Substitutions in a nanobody directed at a sorting-domain protein

The target was the secretion system C-terminal sorting domain-containing protein from the FCB group, or possibly one domain of it.

Target sequence: MPVNYPVIQAYPNPFNPTTVISFELPVSSLVNLAVYDVSGRLISTVVNGWRDAGVHEVTFDGSGLVSGIYIYQLDIGSHSASGKMVLMK

Starting nanobody, numbered sequentially along the chain: EVQLVESGGGTVQPGGSLRLSCEVSGTISSNIDGGWDRQAPGKQRELVATIYKDGIKVYADSVKGRFAISRDKDKNTVYLEMNNLKPEDTAVYYCDVDSITSSNGFNIFSWGQGTQVTVSS

Backbone model:
């Protein structure tokens, strides 16, 4: 895995209506991965639970959502990462 | 901590040009994804442009051919050149940045407080 790649990313981005959120854990951790809209409203908790170290991929389905900006946030204890996803139906 | 300073907004006539700047500072690596979003009154915030750390650029259809996103990695600054501006481009423009810390590779998404662009006849 390349140095300087983000810990978490979504591809495709922009997406319609699905994307894959991928993240890498350097050590096994308790993970919360959530998606929010721009107002901070929780849209979905995509991952909540223990995950082993390594690469994880999860599908996010935006088919029930309006086109717009969504924010994913990964929390793994003392660290967090976040990014923007754009749904373009 | 990442800090964003946006500048370059203002009022112009239709057909005019503006250049938005977003200077990024804080404890970050030099490899950042940058972008611009906008929100007009009563409208949802929408993507305008994104520049990825590898140099790939993505634009909303409504701005293709008129807007150009770029970056100066030495200054950690993201730019948006806006040409042939139209009244429908009137909005608050927000810089957004995905940055990576050099020590652990964690990305931090941030965006600024916005700069007003007004295109009026």
């Amino acid at each position: 895995m390349p140095v300087n790649y983000p810990v978490i990313q979504a591809y495709p981005n922009p997406f319609n209506p699905t994307t894959v959120i991928s993240f890498e854990l350097p050590v096994s951790s308790l993970v919360n991965l959530a998606v929010y809209d721009v107002s901070g409203r929780l849209i979905s908790t995509v991952v909540n639970g223990w995950r082993d170290a390594g690469v994880h991929e999860v599908t996010f389905d935006g088919s029930g959502l309006v086109s717009g900006i969504y924010i994913y946030q990964l929390d793994i204890g003392s660290h967090s990462a976040s990014g923007k996803m754009v749904l373009m139906k | 901590e990442v800090q964003l300073v946006e500048s370059g907004g203002g009022t112009v006539q239709p057909g005019g040009s503006l250049r938005l700047s977003c200077e990024v500072s804080g404890t970050i690596s030099s490899n950042i994804d940058g972008g611009w979003d906008r929100q007009a009154p009563g409208k949802q915030r929408e993507l305008v442009a994104t520049i990825y750390k590898d140099g790939i650029k993505v634009y909303a259809d409504s701005v293709k051919g008129r807007f150009a996103i770029s970056r100066d990695k030495d200054k950690n600054t993201v730019y948006l050149e806006m040409n042939n501006l139209k009244p429908e481009d009137t909005a608050v423009y927000y810089c957004d940045v995905d940055s990576i810390t050099s020590s652990n590779g964690f990305n931090i998404f941030s965006w600024g407080q916005g700069t007003q662009v007004t295109v009026s006849s």

All structures and binding effects described here were inferred by computation rather than observed.

The first mutant carried F106E in CDR3, and its predicted affinity fell below that of the template, the best design so far and at this point the starting nanobody. F106 had packed against target V7, I76 and H79, whereas the glutamate mutant could not be placed reliably. A charged carboxylate probably suited this largely nonpolar patch poorly.

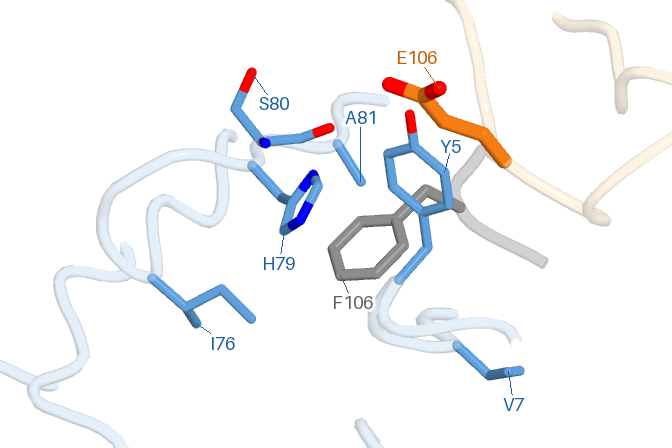
F106E near target Y5, V7, I76 and H79, with the old side chain in gray, the new one in orange and target residues in blue. Each close-up shows one of several predicted models, with close polar atoms joined by dashes; a bond that most other predictions lack is treated as absent in the text.

The F106Y mutant was predicted to keep about the affinity of the template. Tyrosine preserved the ring's contacts with target V7, I76 and H79 and also reached S80. The added hydroxyl apparently made little difference, and phenylalanine stayed.

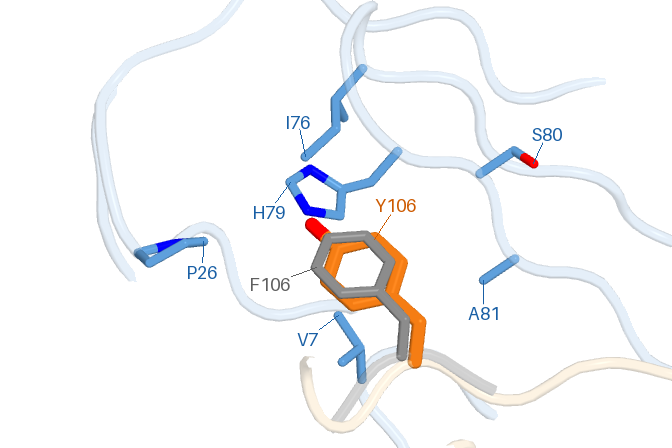
F106Y with target V7, I76, H79 and S80.

D96R, also in CDR3, was expected to weaken binding greatly. The aspartate had packed against target K84 and formed a salt bridge with it, and with arginine no dependable complex emerged. Reversing the charge presumably turned an attraction into a repulsion.

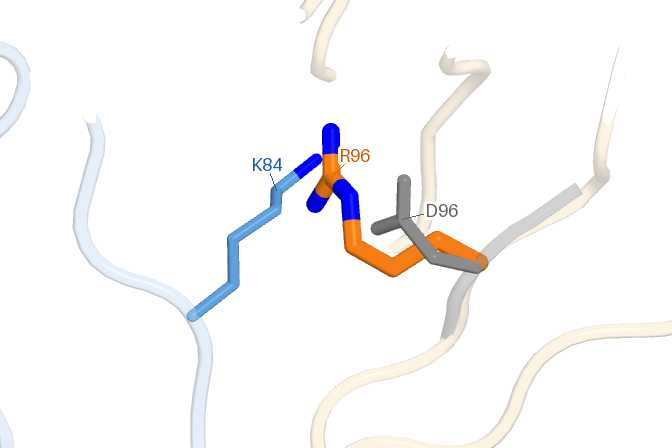
D96R laid onto the template's pose, beside target K84.

According to the prediction, T101L in CDR3 made the binder better at holding the target. Neither threonine nor leucine touched the target consistently. Elsewhere, binder S29 gained a hydrogen bond to target N4, and binder F106 lost contact with I76. These shifts did not clearly explain the gain, although leucine may have influenced the loop's shape. The mutant became the template.

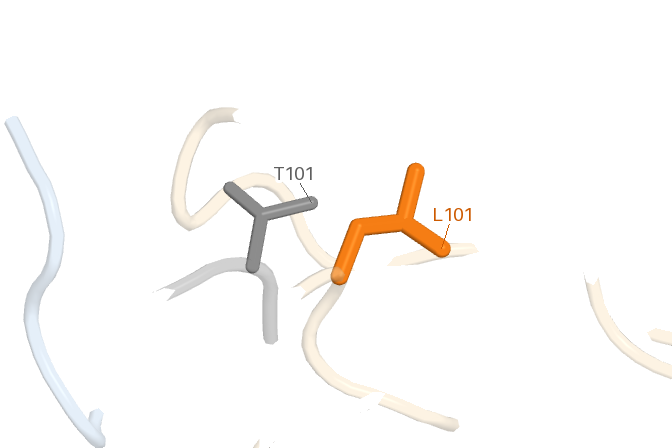
T101L, with no target residue close enough to be shown.

When the binder carried N107R in CDR3, its predicted affinity rose. Asparagine had packed on target P6 and hydrogen-bonded to the backbone of V7, I8 and S82. Arginine kept the backbone-to-backbone bond with S82, packed on I8 and hydrogen-bonded to Y72, probably helped by its long, flexible stem and polar tip.

The surrounding contacts shifted too. Binder D98 now packed on target G83 and bonded to the K84 backbone, and binder F106 met Y5. Binder S29 and I100 lost their contacts with N4, as did binder I32 with P6. N107R joined T101L in the template.

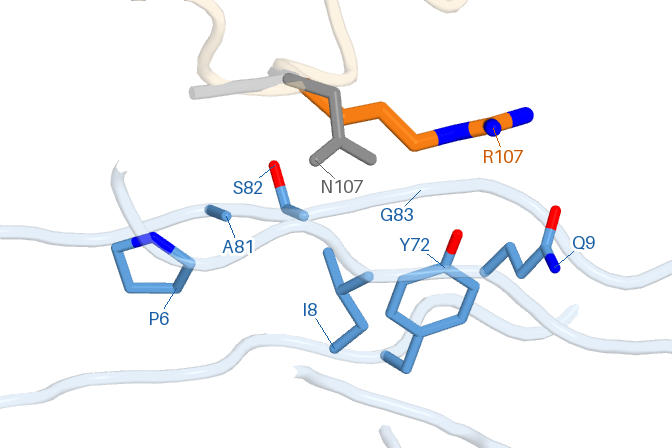
N107R with target P6, I8, Y72 and S82.

The Y52K mutant, altered in CDR2, was predicted to lose much of its affinity. Tyrosine had rested on N13 and P14 in a target loop, while lysine gave no trustworthy binding arrangement. Aromatic rings pack well against proline, and a flexible, charged chain was probably a poor replacement.

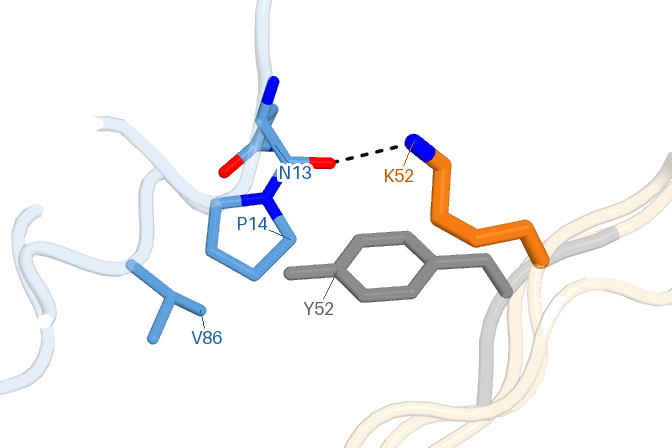
Y52K with target N13, P14 and V86.

D98E in CDR3 was expected to weaken binding. Like aspartate, glutamate packed on target G83 and hydrogen-bonded to the K84 backbone, and it added packing against K84. The contacts therefore did not account for the loss, though a longer, more flexible side chain may have been costlier to hold in place.

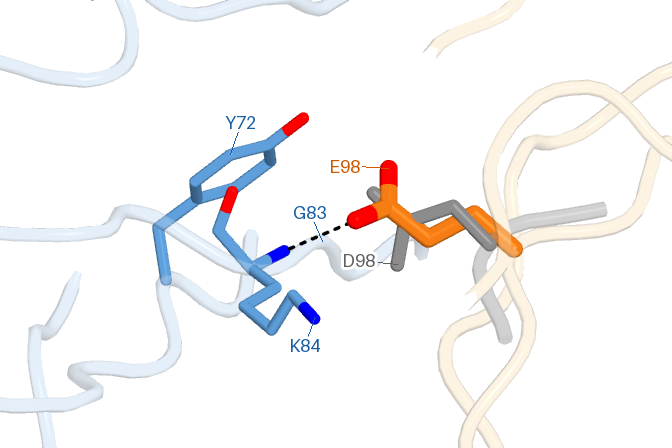
D98E with target Y72, G83 and K84.

In the prediction, G34R in CDR1 made the binder far worse at holding the target. Glycine had only grazed target K84, and the mutant's position on the target was uncertain. Arginine may have crowded the site, brought positive charge too near the lysine, or disturbed a backbone shape that needed glycine.

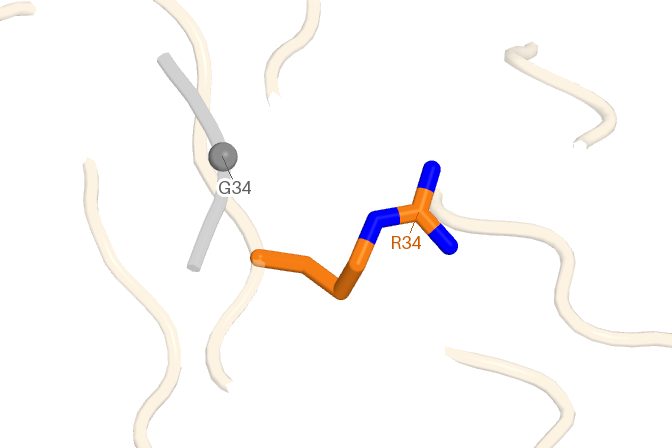
G34R, with no target residue close enough to be shown.

With R107Y, the binder's predicted affinity fell sharply. Arginine had engaged target I8, Y72 and the S82 backbone, but tyrosine yielded no convincing complex. Since both asparagine and arginine had been accommodated, the site seemed to accept polar side chains of different lengths more readily than a broad, rigid ring.

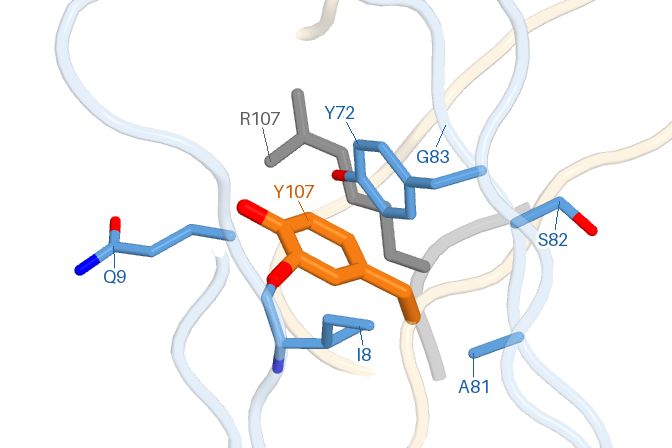
R107Y with target I8, Y72 and S82.

The T50F mutant, altered in CDR2, was predicted to suffer a large loss of affinity. The threonine had hydrogen-bonded to target K84, and the mutant could not be positioned with confidence. Phenylalanine lacked the hydroxyl and was probably too bulky for the space beside the lysine.

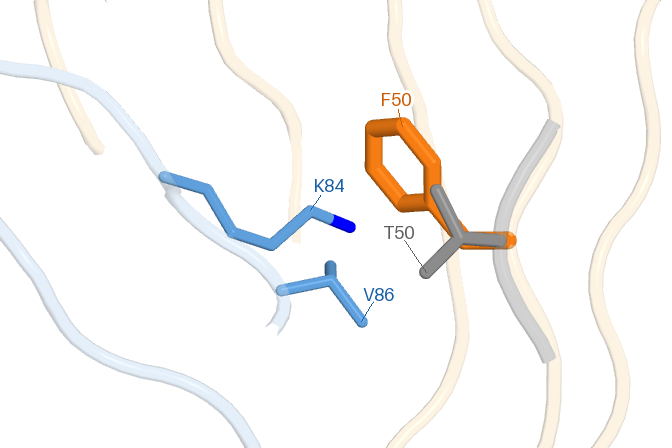
T50F laid onto the template's pose, beside target K84 and V86.

Y52F was expected to improve binding. Phenylalanine kept the packing on target N13 and P14 and added V86, while binder T50 gained packing against K84 and V86. Removing the hydroxyl may have let the ring settle closer to the nonpolar valine. Together with the lysine result, this suggested a preference for an uncharged, hydrophobic ring. Y52F was carried into the template.

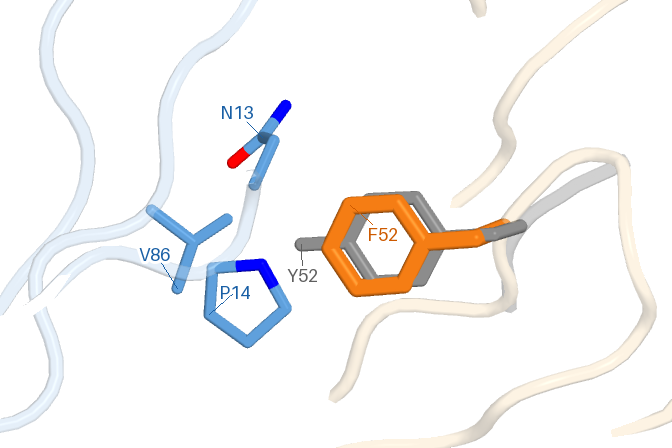
Y52F with target N13, P14 and V86.

According to the prediction, N104T in CDR3 left the binder about as good at holding the target. Both side chains merely brushed target Y5, which suggested a peripheral position. A hydrogen bond from binder R107 to the target I8 backbone, present in the template by this stage, disappeared without evident cost. The substitution was not retained.

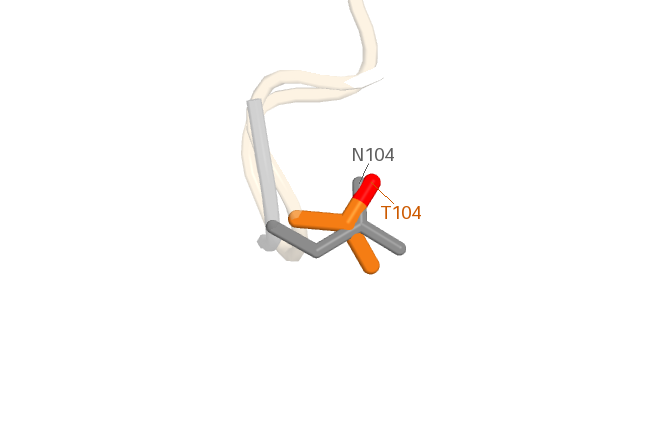
N104T, with no target residue close enough to be shown.

When the binder carried F106L, its predicted affinity held roughly steady. Phenylalanine by now lay against target Y5, P6, H79 and S80. Leucine kept only Y5 and P6, and the bond from binder R107 to the I8 backbone was again absent. With tyrosine and leucine tolerated but glutamate disfavored, the position appeared to need hydrophobic bulk more than a ring. The template was unchanged.

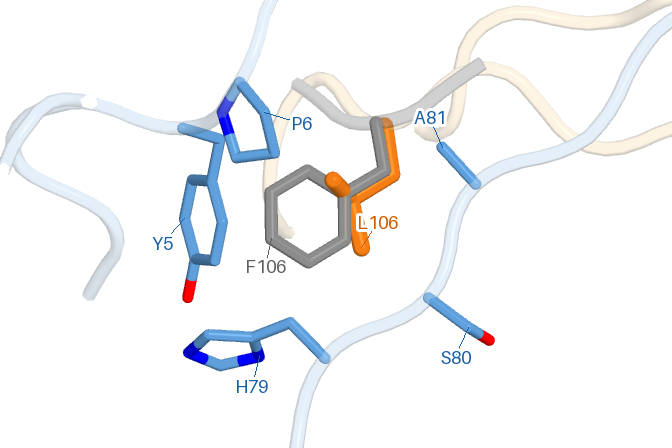
F106L with target Y5, P6, H79 and S80.

The I108V mutant, also altered in CDR3, was predicted to retain about the template's affinity. Isoleucine had lightly touched target S80, A81 and S82, and valine skimmed only S82. Such marginal contacts probably contributed little, and isoleucine stayed.

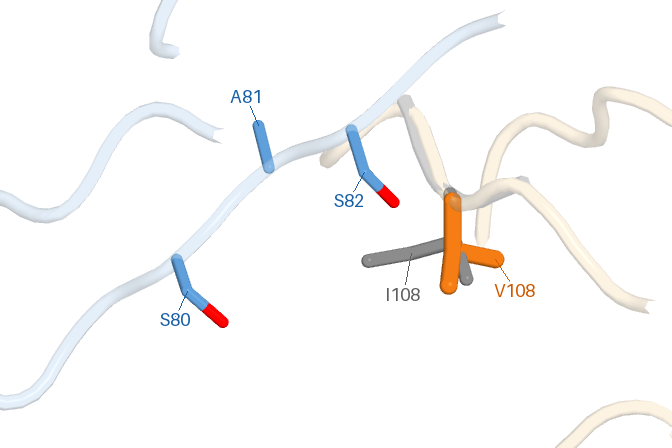
I108V with target S80, A81 and S82.

V58W in CDR2 was expected to weaken binding severely. Valine had packed on target P14, whereas tryptophan lay against M88 instead. Binder T50 lost its packing on K84, and binder R107 its bond to the I8 backbone. The large indole probably did not fit beside P14 and disturbed neighboring contacts.

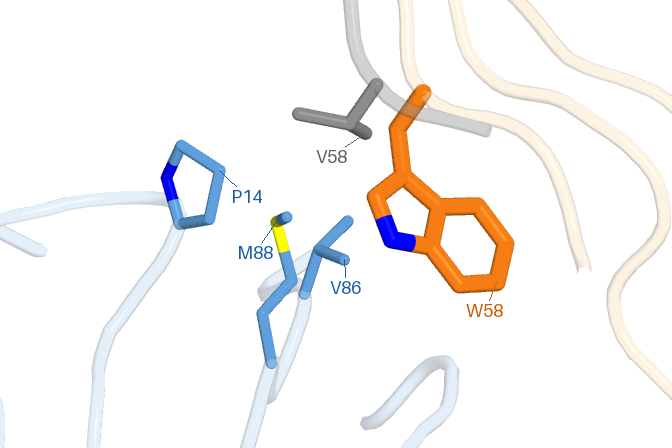
V58W with target P14, V86 and M88.

In the prediction, S30T in CDR1 made the binder no better or worse at holding the target. Neither residue made a lasting contact, so the extra methyl group presumably had little to act on. Binder F106 lost its packing on target P6 without apparent penalty, and the substitution was not adopted.

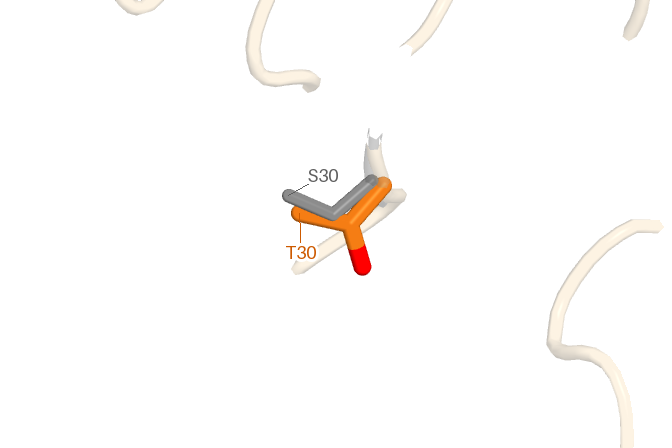
S30T, with no target residue close enough to be shown.

The best design overall was Y52F+T101L+N107R. It was predicted to bind far better than the starting nanobody, although its modelled interface was only moderately certain.

Final sequence: EVQLVESGGGTVQPGGSLRLSCEVSGTISSNIDGGWDRQAPGKQRELVATIFKDGIKVYADSVKGRFAISRDKDKNTVYLEMNNLKPEDTAVYYCDVDSILSSNGFRIFSWGQGTQVTVSS

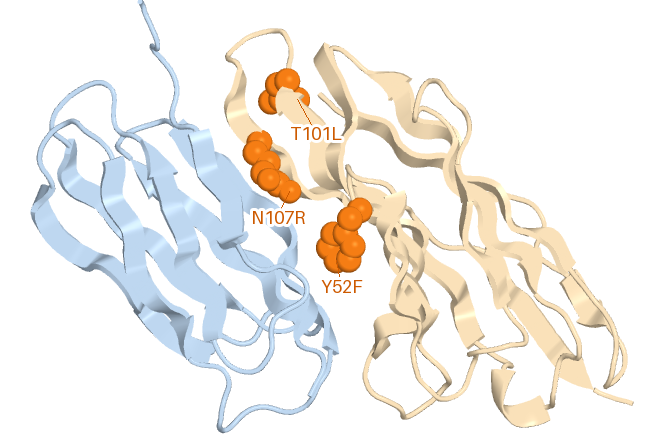
The final complex, with the target in pale blue, the binder in pale orange and the substituted side chains as orange spheres.

The predictions favored a binder built around the target strand from S82 to V86. Target K84 was best met by short polar side chains: binder D96 for the salt bridge, D98 for its backbone and T50 for a further hydrogen bond. Binder R107 and F109 paired with the S82 backbone, with the long, polar arginine also reaching target I8 and Y72 and the phenylalanine covering I71, G83 and K84.

Around this center, the predictions favored phenylalanine at binder position 52 against target N13, P14 and V86, a compact valine at 58 against P14, and a hydrophobic residue at 106 near Y5 and P6. Leucine was preferred at 101 for unclear reasons, while 30, 104 and 108 tolerated conservative changes. Framework contacts from binder D37 and L47 to target I69, and from R45 and W111 to V38, completed the interface but were not varied. The features to avoid, by these predictions, were positive charge at 34, 52 or 96, negative charge at 106, a longer acid at 98, and bulky rings at 50, 58 or 107.